The target is a CBS domain-containing protein from Rhodospirillales.

Target sequence: MLISGVLAYKGHKIYEISPGASLREAASLLLEKNIGAVICSDGSGGIVGILSERDIARAFARMGTDMIALSVADAMSRDVVACAADDHVEEILEIMTETRCRHIPVVKDGEVLGLVSIGDLVKASKRST

Starting binder, a 70-residue minibinder: MTEEERRLRRRALARGLDEEVLFFLLIARVLRREEEEAEEEESEEERREREALERNYRALRRELEARANQ

Folding the sequences together gives this model.
């Protein structure tokens, strides 16, 4: 199964946020759109990070409500691993395990096509059997 | 969202506690998902982080309940 099939099933909606935005803005976006992560972009055309609800939870675990003063840049994951639409789901699942990434952007020619989660890929894997 | 969380949300919002409610709801969602995914082995550091998260969540919930009841 290809990543393109996962995107076709879950949809191609892309949500981005500035690294300069507040964690409050990020939390609002995650809740409003009912998503677990957003792509962090500074307008330079590239991905500078991924911010997930687990990143916010980690900040809350360390700091309690003091984390409200943090920006997205302070909490986001900076080591972004990307994939292509014609990559195989099993290969990307292995990469997610090896890198401990739960979310991977799908890119083509410098353009973001979507964002897939480990849960998305597990569900797709089960459907194909 | 549980019914208890929905009720707390409404009461806290009426008292102007928007920011705290936002994080309360997000953390509650994270905790529910981690309970559903508790099949993975957890490192000692991950366990300490989860326990700290739960402590801080309980403290926030208590604060919201107290302030929402004023």
């Amino acid at each position: 199964m290809l990543i393109s099939g996962v995107l076709a099933y879950k949809g191609h909606k892309i949500y981005e946020i500035s690294p300069g935005a507040s964690l409050r803005e990020a939390a609002s976006l995650l809740l409003e759109k009912n998503i677990g992560a957003v792509i962090c972009s500074d307008g330079s055309g590239g991905i500078v990070g991924i911010l997930s609800e687990r990143d916010i939870a980690r900040a809350f675990a360390r700091m309690g409500t003091d984390m409200i003063a943090l920006s997205v840049a302070d909490a986001m994951s900076r080591d972004v691993v990307a994939c292509a639409a014609d990559d195989h789901v099993e290969e990307i699942l292995e990469i997610m395990t090896e890198t401990r990434c739960r979310h991977i952007p799908v890119v083509k020619d410098g353009e973001v096509l979507g964002l897939v989660s480990i849960g998305d890929l597990v569900k797709a894997s089960k459907r194909s059997t | 969202m549980t019914e208890e969380e929905r009720r707390l949300r409404r009461r806290a919002l009426a008292r102007g506690l928007d920011e705290e409610v936002l994080f309360f709801l997000l953390i509650a969602r994270v905790l529910r998902r981690e309970e559903e995914e508790a099949e993975e082995e957890e490192s000692e550091e991950e366990r300490r982080e989860r326990e700290a998260l739960e402590r801080n969540y309980r403290a926030l919930r208590r604060e919201l309940e107290a302030r929402a009841n004023q």

Every structure and every binding outcome described here was computed from modeled complexes of target and binder; none was measured.

In the first trial, the interaction between the target and the Glu19 to Val, Leu22 to Tyr variant was predicted to be unaffected. Both positions lie on the binder's helix 2. Glu19 had formed a salt bridge with the target's Arg24 and packed against Arg24 and Ile68; Val19 kept the packing but not the charge pairing. Leu22 had touched Arg24, Ala27, Ser28 and Leu31, whereas Tyr22 reached only Ser28 and Leu31. Small new contacts arose nearby, including a salt bridge from the binder's Glu37 to Arg54, and may have offset these losses. The baseline stayed as it was.

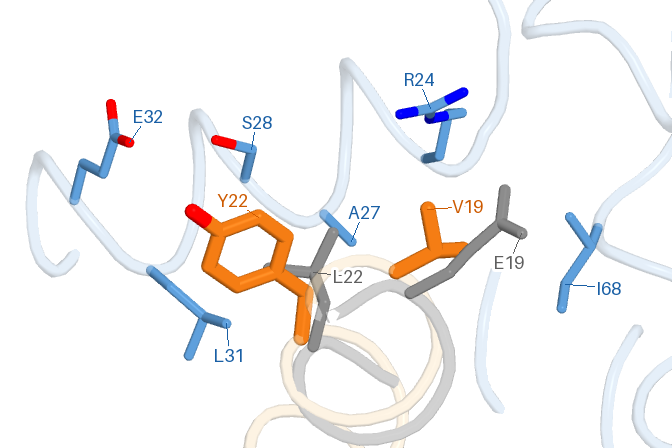
Close-up of the Glu19 to Val and Leu22 to Tyr mutations, with the old side chains in gray, the new ones in orange and target residues including Arg24, Ala27, Ser28, Leu31 and Ile68 in blue. In every panel, a dashed line is a polar contact in that particular model; a bond that most other predictions lack is treated as absent in the text.

For the second trial, modeling suggested that, upon Glu19 to Arg and Glu37 to Asp, both on helix 2, the binder retained its affinity for the target. Arg19 placed a positive charge beside the target's Arg24, so the salt bridge was lost and only packing on Arg24 remained. Asp37 kept the acid and its salt bridge with Arg102. Since removing or reversing the charge at position 19 made little predicted difference in either pair, that salt bridge probably contributed little. The baseline was again unchanged.

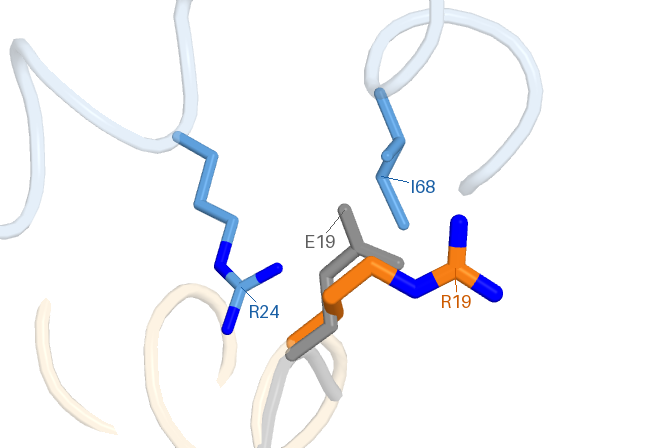
Close-up of the Glu19 to Arg mutation, with the target's Arg24 and Ile68.

If the binder took on Tyr57 to Phe, the mutation of the third trial, its engagement with the target would likely be enhanced. Residue 57 is on helix 3, at the edge of the target's Phe60, and both side chains made only slight contact there. The mutation removed a hydroxyl and left the aromatic ring. Losing a polar group beside a nonpolar neighbor may have helped, but the contacts themselves do not explain the gain. Phe57 entered the baseline.

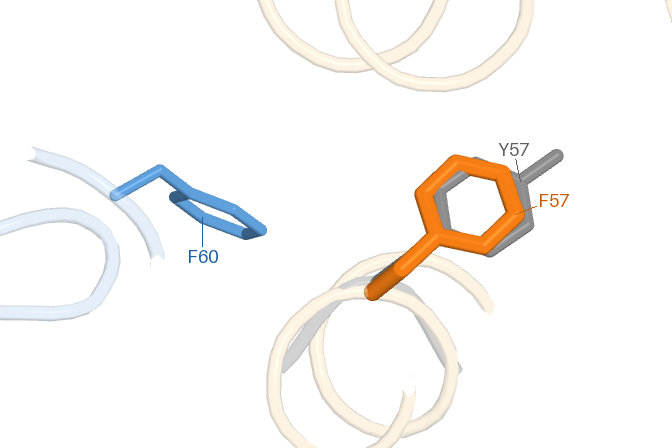
Close-up of the Tyr57 to Phe mutation, with the target's Phe60.

Carrying Leu26 to Met on helix 2 and Asn56 to Met on helix 3, the binder of the fourth trial was probably a much weaker one than the baseline. Leu26 had packed against the target's Ala27, Leu31, Glu53 and Ile56; Met26 lost Ala27 and Leu31 and touched Ala57 instead. The side chain of Asn56 had hydrogen-bonded to the backbone of Phe60 and Ala61, which Met56 could only pack against. A nonpolar side chain cannot replace those hydrogen bonds, a likely part of the cost, though the pair does not show how the harm was divided. Neither mutation was kept.

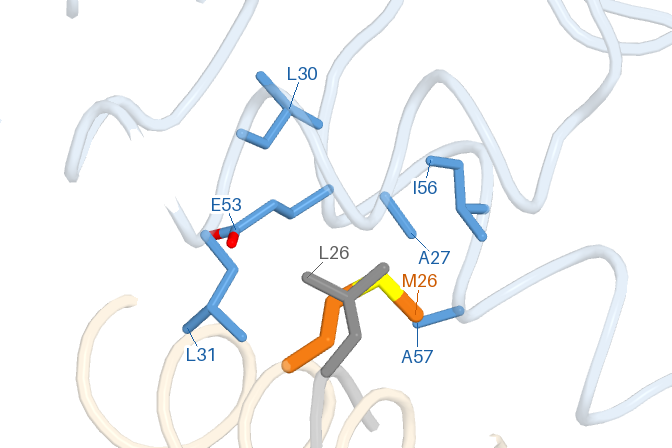
Close-up of the Leu26 to Met mutation, with the target's Ala27, Leu30, Leu31, Glu53, Ile56 and Ala57.

After Leu22 to Ile on helix 2 and Leu60 to Phe on helix 3, the fifth trial, the predicted affinity for the target was higher. Ile22 still packed on Ala27, Ser28 and Leu31, giving up only Arg24. Phe60 of the binder kept its contact with the target's own Phe60 and added Thr65, as a larger side chain might. Neighboring Leu25, Leu26 and Ile27 also gained nonpolar contacts. The two mutations were tried together, so the credit cannot be assigned to either. Both joined the baseline.

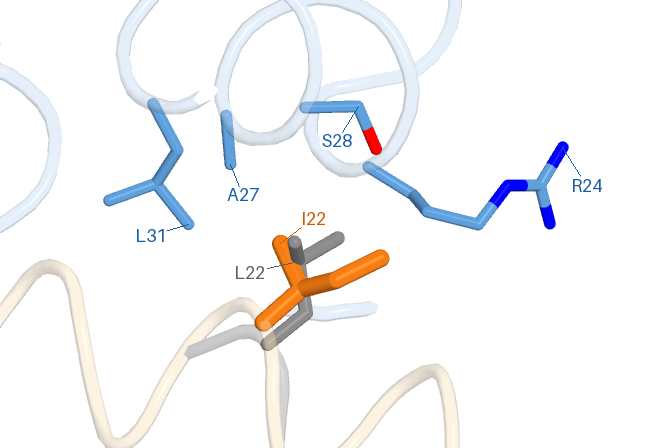
Close-up of the Leu22 to Ile mutation, with the target's Arg24, Ala27, Ser28 and Leu31.

For the binder in complex with the target, the Phe23 to Leu, Leu53 to Asp variant of the sixth trial was predicted to be a strongly affinity-reducing change. Phe23, on helix 2, had packed against the target's Leu23, Arg24, Ala27, Ile56, Met67 and Ile68; Leu23 of the binder kept only Met67 and Ile68 and added Thr65. On helix 3, Leu53 had packed on Ala57 and Phe60, while Asp53 merely grazed Ala61. A smaller side chain at one site and a charge in nonpolar surroundings at the other are both plausible causes, but this trial could not separate them. The baseline stood.

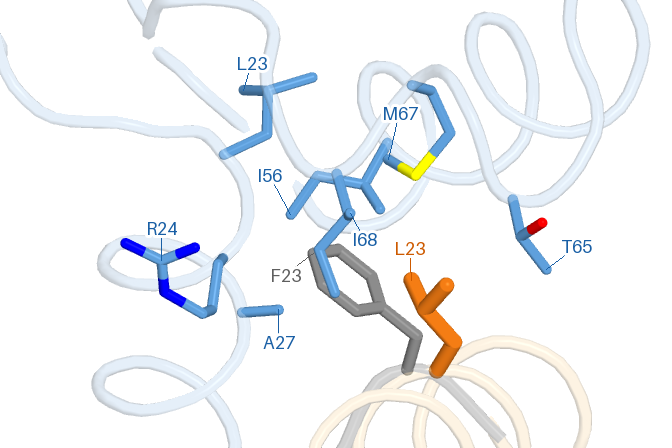
Close-up of the Phe23 to Leu mutation, with target residues including Leu23, Arg24, Ala27, Ile56, Met67 and Ile68.

In the seventh trial, the interaction between the target and the Glu34 to Leu, Phe60 to Leu variant was predicted to be essentially unaffected. Glu34, on helix 2, had paired with and packed on the target's Arg54; Leu34 hardly reached it. On helix 3, returning residue 60 to Leu gave up Thr65 but kept the target's Phe60. Despite these losses the prediction held level, which suggests that neither the Arg54 salt bridge nor the Thr65 contact was decisive. The baseline kept Glu34 and Phe60.

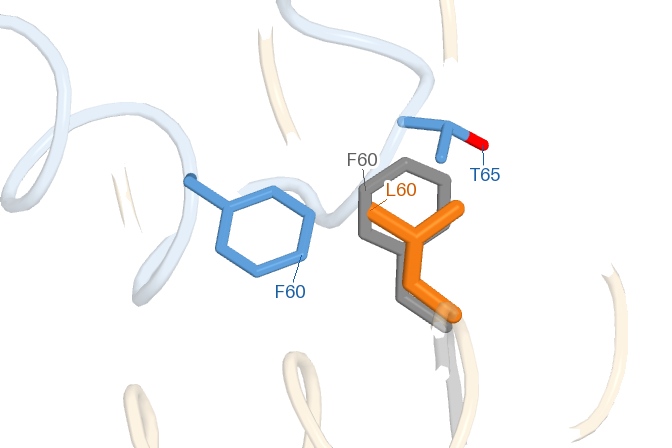
Close-up of the Phe60 to Leu mutation, with the target's Phe60 and Thr65.

Modeling suggested that, upon Glu34 to Met alone, the eighth trial, the binder gained affinity for the target. The salt bridge with Arg54 disappeared, but Met34 still packed on that residue. Methionine is long and nonpolar, so it may have rested against the carbon-rich part of the arginine side chain without the cost of stripping water from a charged acid. Met34 became part of the baseline.

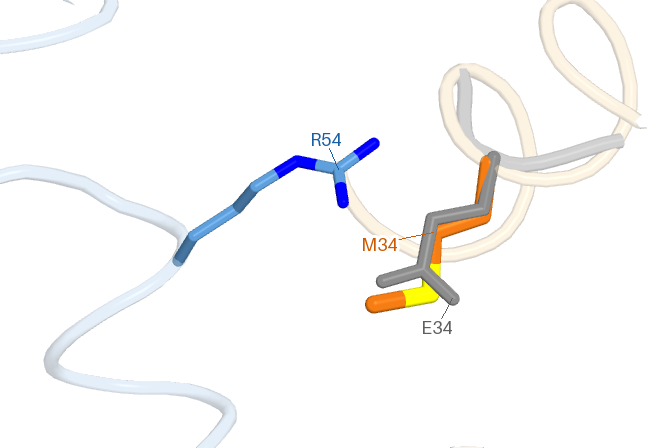
Close-up of the Glu34 to Met mutation, with the target's Arg54.

If the binder took on Glu19 to Thr and Leu53 to Val, the ninth trial, its engagement with the target would likely be enhanced. On helix 2, Glu19 had by now only packed on the target's Arg24 and Ile68; Thr19 hydrogen-bonded to Arg24 and packed on it. On helix 3, Val53 held Ala57 and Phe60 and added Ala61. A smaller nonpolar side chain may have fitted this surface well, but the pair leaves the credit shared. Both mutations were carried forward.

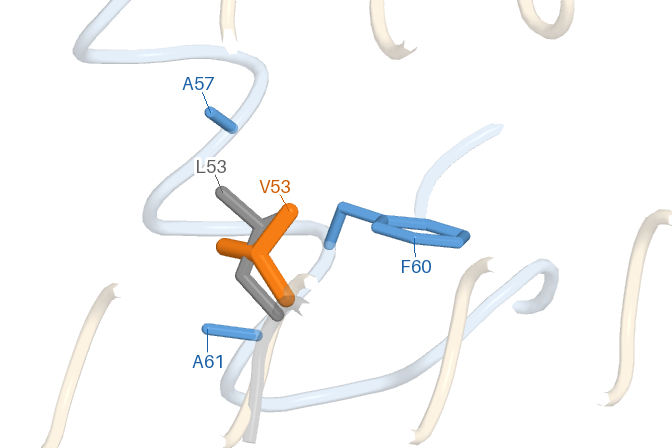
Close-up of the Leu53 to Val mutation, with the target's Ala57, Phe60 and Ala61.

Carrying Phe57 to Gly on helix 3, the binder of the tenth trial was probably no different from the baseline. Phe57 had packed on the target's Phe60, and Gly57, with no side chain, barely met it. The ring therefore seems to add little. Because Phe and Gly both lack tyrosine's hydroxyl, the earlier gain at this position may have owed more to losing that group than to aromatic contact. Phe57 remained.

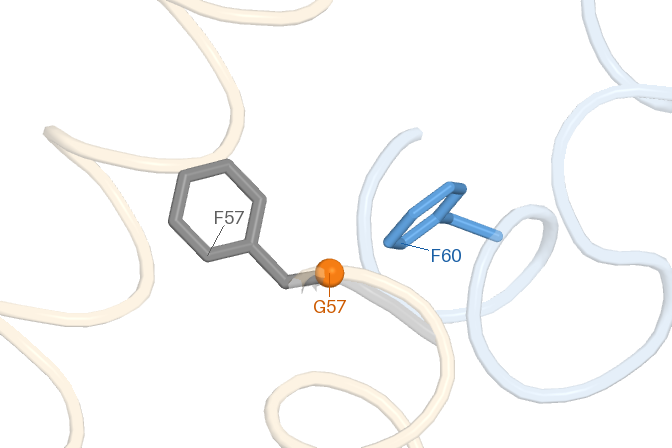
Close-up of the Phe57 to Gly mutation, with the target's Phe60.

After Ile27 to Arg on helix 2 and Ala52 to Leu on helix 3, the eleventh trial, the predicted affinity for the target was far lower. Ile27 had packed on the target's Ile56, Ala57 and Phe60, while Arg27 held no steady contact. Leu52 still packed on Ala61, as Ala52 had. Placing a charge where a nonpolar side chain had been buried against nonpolar neighbors is the likelier cause, though the larger Leu52 cannot be cleared. The baseline was unchanged.

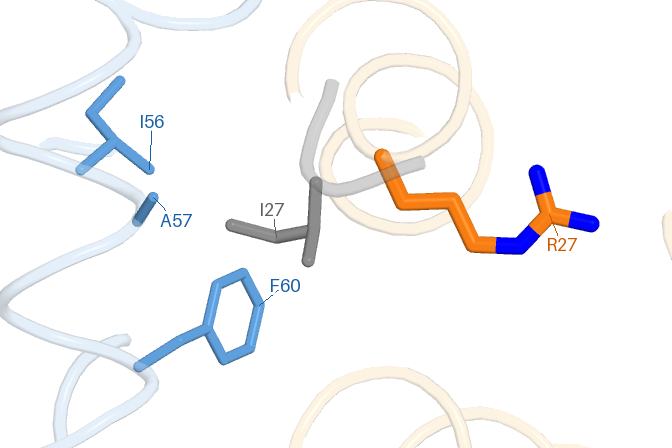
Close-up of the Ile27 to Arg mutation, with the target's Ile56, Ala57 and Phe60.

For the binder in complex with the target, the Arg29 to Glu, Glu37 to Asp variant of the twelfth trial was predicted to be an affinity-neutral change. Both residues are on helix 2. Arg29 had hydrogen-bonded to Asn34 and to the backbone of Leu30 and Ile35, and had paired with Glu53; Glu29 held none of these. Asp37 kept its salt bridges with Arg54 and Arg102. So large a loss of polar contacts would ordinarily be expected to cost something, and the contacts do not explain why it did not. Neither mutation was adopted.

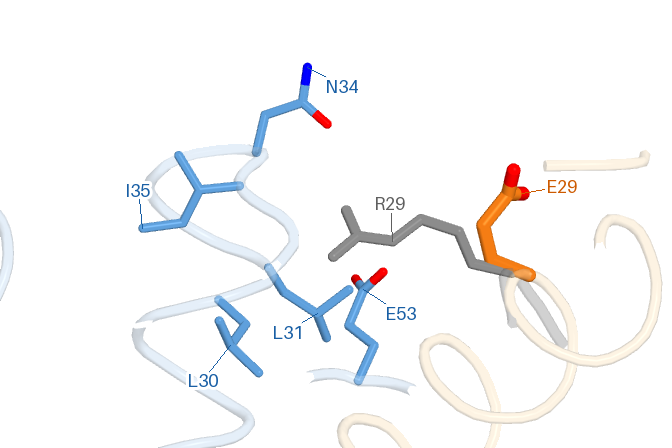
Close-up of the Arg29 to Glu mutation, with the target's Leu30, Leu31, Asn34, Ile35 and Glu53.

In the thirteenth trial, the interaction between the target and the Glu49 to Ile, Asn56 to Ile variant was predicted to suffer. Both positions are on helix 3. Ile49 still packed on the target's Arg58 but lost the salt bridge. Ile56 packed on Phe60 and Ala61 yet lost Asn56's hydrogen bonds to their backbone, along with its contact to Gly64. As with methionine earlier, a nonpolar side chain at 56 left those backbone groups without their partner, which may account for some of the loss. The baseline kept Glu49 and Asn56.

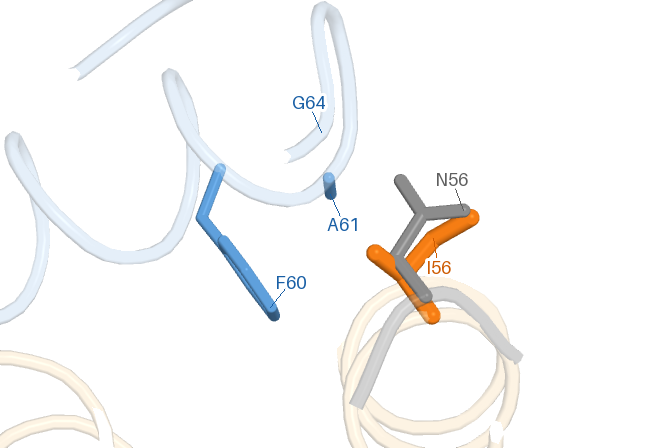
Close-up of the Asn56 to Ile mutation, with the target's Phe60, Ala61 and Gly64.

Modeling suggested that, upon Arg33 to Asn, the fourteenth trial, the binder retained its affinity for the target. This helix 2 residue had formed a salt bridge with the target's Glu53, and Asn33 met the same residue through a hydrogen bond. One polar contact replaced another, which may be why little changed. Arg33 stayed in the baseline.

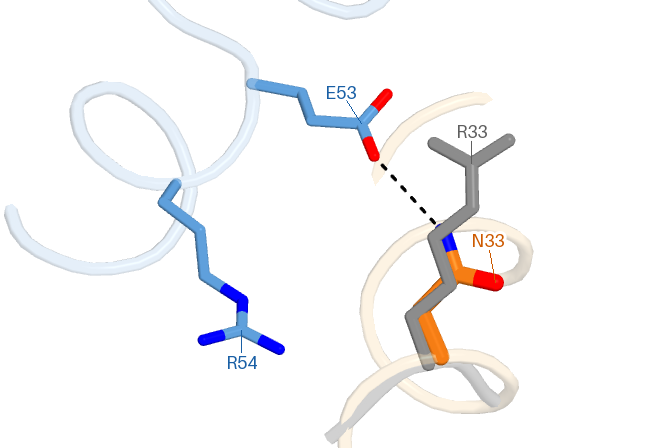
Close-up of the Arg33 to Asn mutation, with the target's Glu53 and Arg54.

If the binder took on Phe23 to Ala on helix 2 and Asn56 to Gly on helix 3, the fifteenth trial, its engagement with the target would likely be severely impaired. Of Phe23's six target contacts, Ala23 kept only Ile68. Gly56 lost the hydrogen bonds to the backbone of Phe60 and Ala61 and scarcely touched Phe60, and Ala52 and Val53 lost contacts beside it. Both losses plausibly contributed, but the pair alone does not apportion them. The baseline stood.

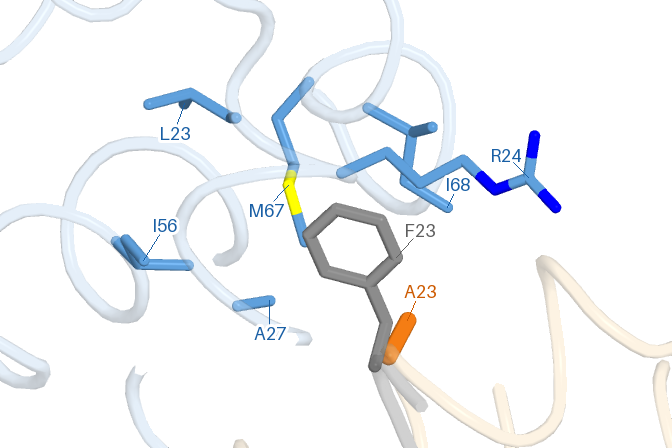
Close-up of the Phe23 to Ala mutation, made here together with Asn56 to Gly, with the target's Leu23, Arg24, Ala27, Ile56, Met67 and Ile68.

Carrying Val30 to Thr on helix 2 and Glu49 to Thr on helix 3, the binder of the sixteenth trial was probably no different from the baseline. Val30 had packed on the target's Glu53 and Ala57; Thr30, similar in size, packed on Glu53 and Arg54. Thr49 lost the salt bridge with Arg58 and barely touched it, which suggests that this charge pair mattered little. Neither mutation was carried forward.

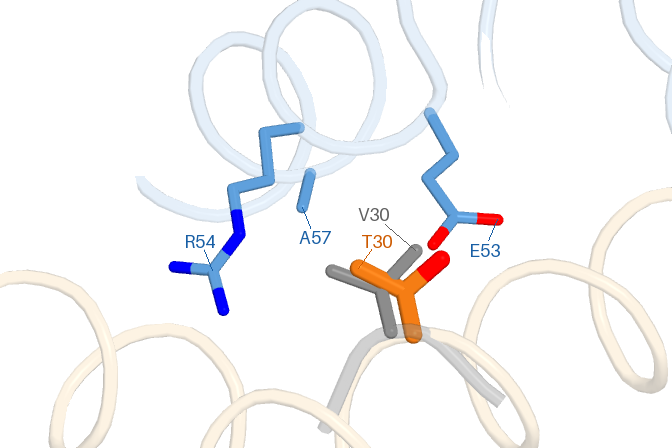
Close-up of the Val30 to Thr mutation, with the target's Glu53, Arg54 and Ala57.

After Phe23 to Ala alone, the seventeenth trial, the predicted affinity for the target was lower. Ala23 only brushed Met67 and Ile68, and the contacts with Leu23, Arg24, Ala27 and Ile56 were gone. With no second mutation present, the loss can be assigned to this position, and the missing aromatic bulk is the likely reason. The predicted drop was smaller than when Asn56 was also changed to Gly, a hint that Asn56 matters too. Phe23 was retained.

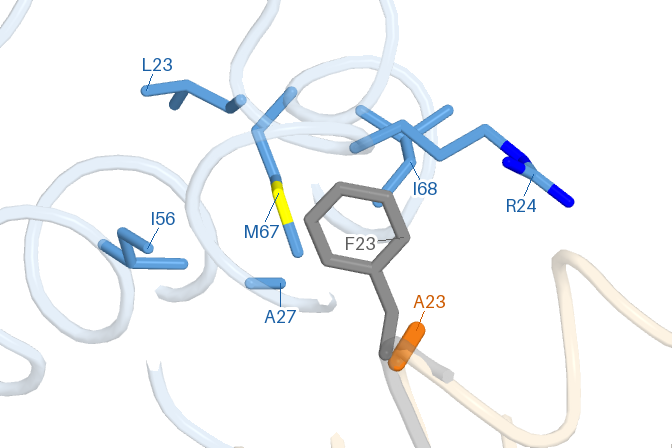
Close-up of the Phe23 to Ala mutation made alone, with the target's Leu23, Arg24, Ala27, Ile56, Met67 and Ile68.

The best design overall was therefore the baseline set in the ninth trial, carrying Glu19 to Thr, Leu22 to Ile, Glu34 to Met, Leu53 to Val, Tyr57 to Phe and Leu60 to Phe. It was predicted to bind far more strongly than the starting binder.

Final sequence: MTEEERRLRRRALARGLDTEVIFFLLIARVLRRMEEEAEEEESEEERREREAVERNFRAFRRELEARANQ

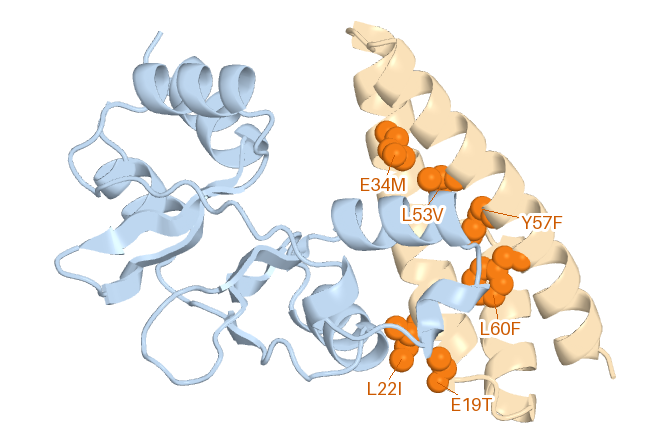
The whole final complex, with the target in pale blue, the binder in pale orange and the side chains that differ from the start shown as orange spheres.

Taken together, the predictions favor a binder that meets this target with a nonpolar core. Its clearest anchor is position 23, where a large aromatic side chain reaches Leu23, Arg24, Ala27, Ile56, Met67 and Ile68 of the target; alanine there was costly by itself. Around it, positions 22, 26, 27 and 53 appear to suit aliphatic side chains. Arginine at 27 and aspartate at 53 each accompanied a large predicted loss, though always beside another mutation. Position 56 seems to want asparagine, whose side chain hydrogen-bonds to the backbone of Phe60 and Ala61: methionine, isoleucine and glycine all came with losses, again in pairs.

At the rim, the predictions favor methionine at 34, against Arg54, over a charged partner. They also favor phenylalanine over tyrosine at 57, although glycine did as well as phenylalanine. Phenylalanine at 60 and threonine at 19 arrived in favorable pairs, so their own worth is less certain. Positions 29, 30, 33, 37 and 49 tolerated at least one substitution, so their polar contacts are weaker guides than their number suggests. What the predictions advise against is shrinking the side chain at 23, placing charge in the nonpolar core, giving up the hydrogen bonds of Asn56, or counting each surface salt bridge as a gain.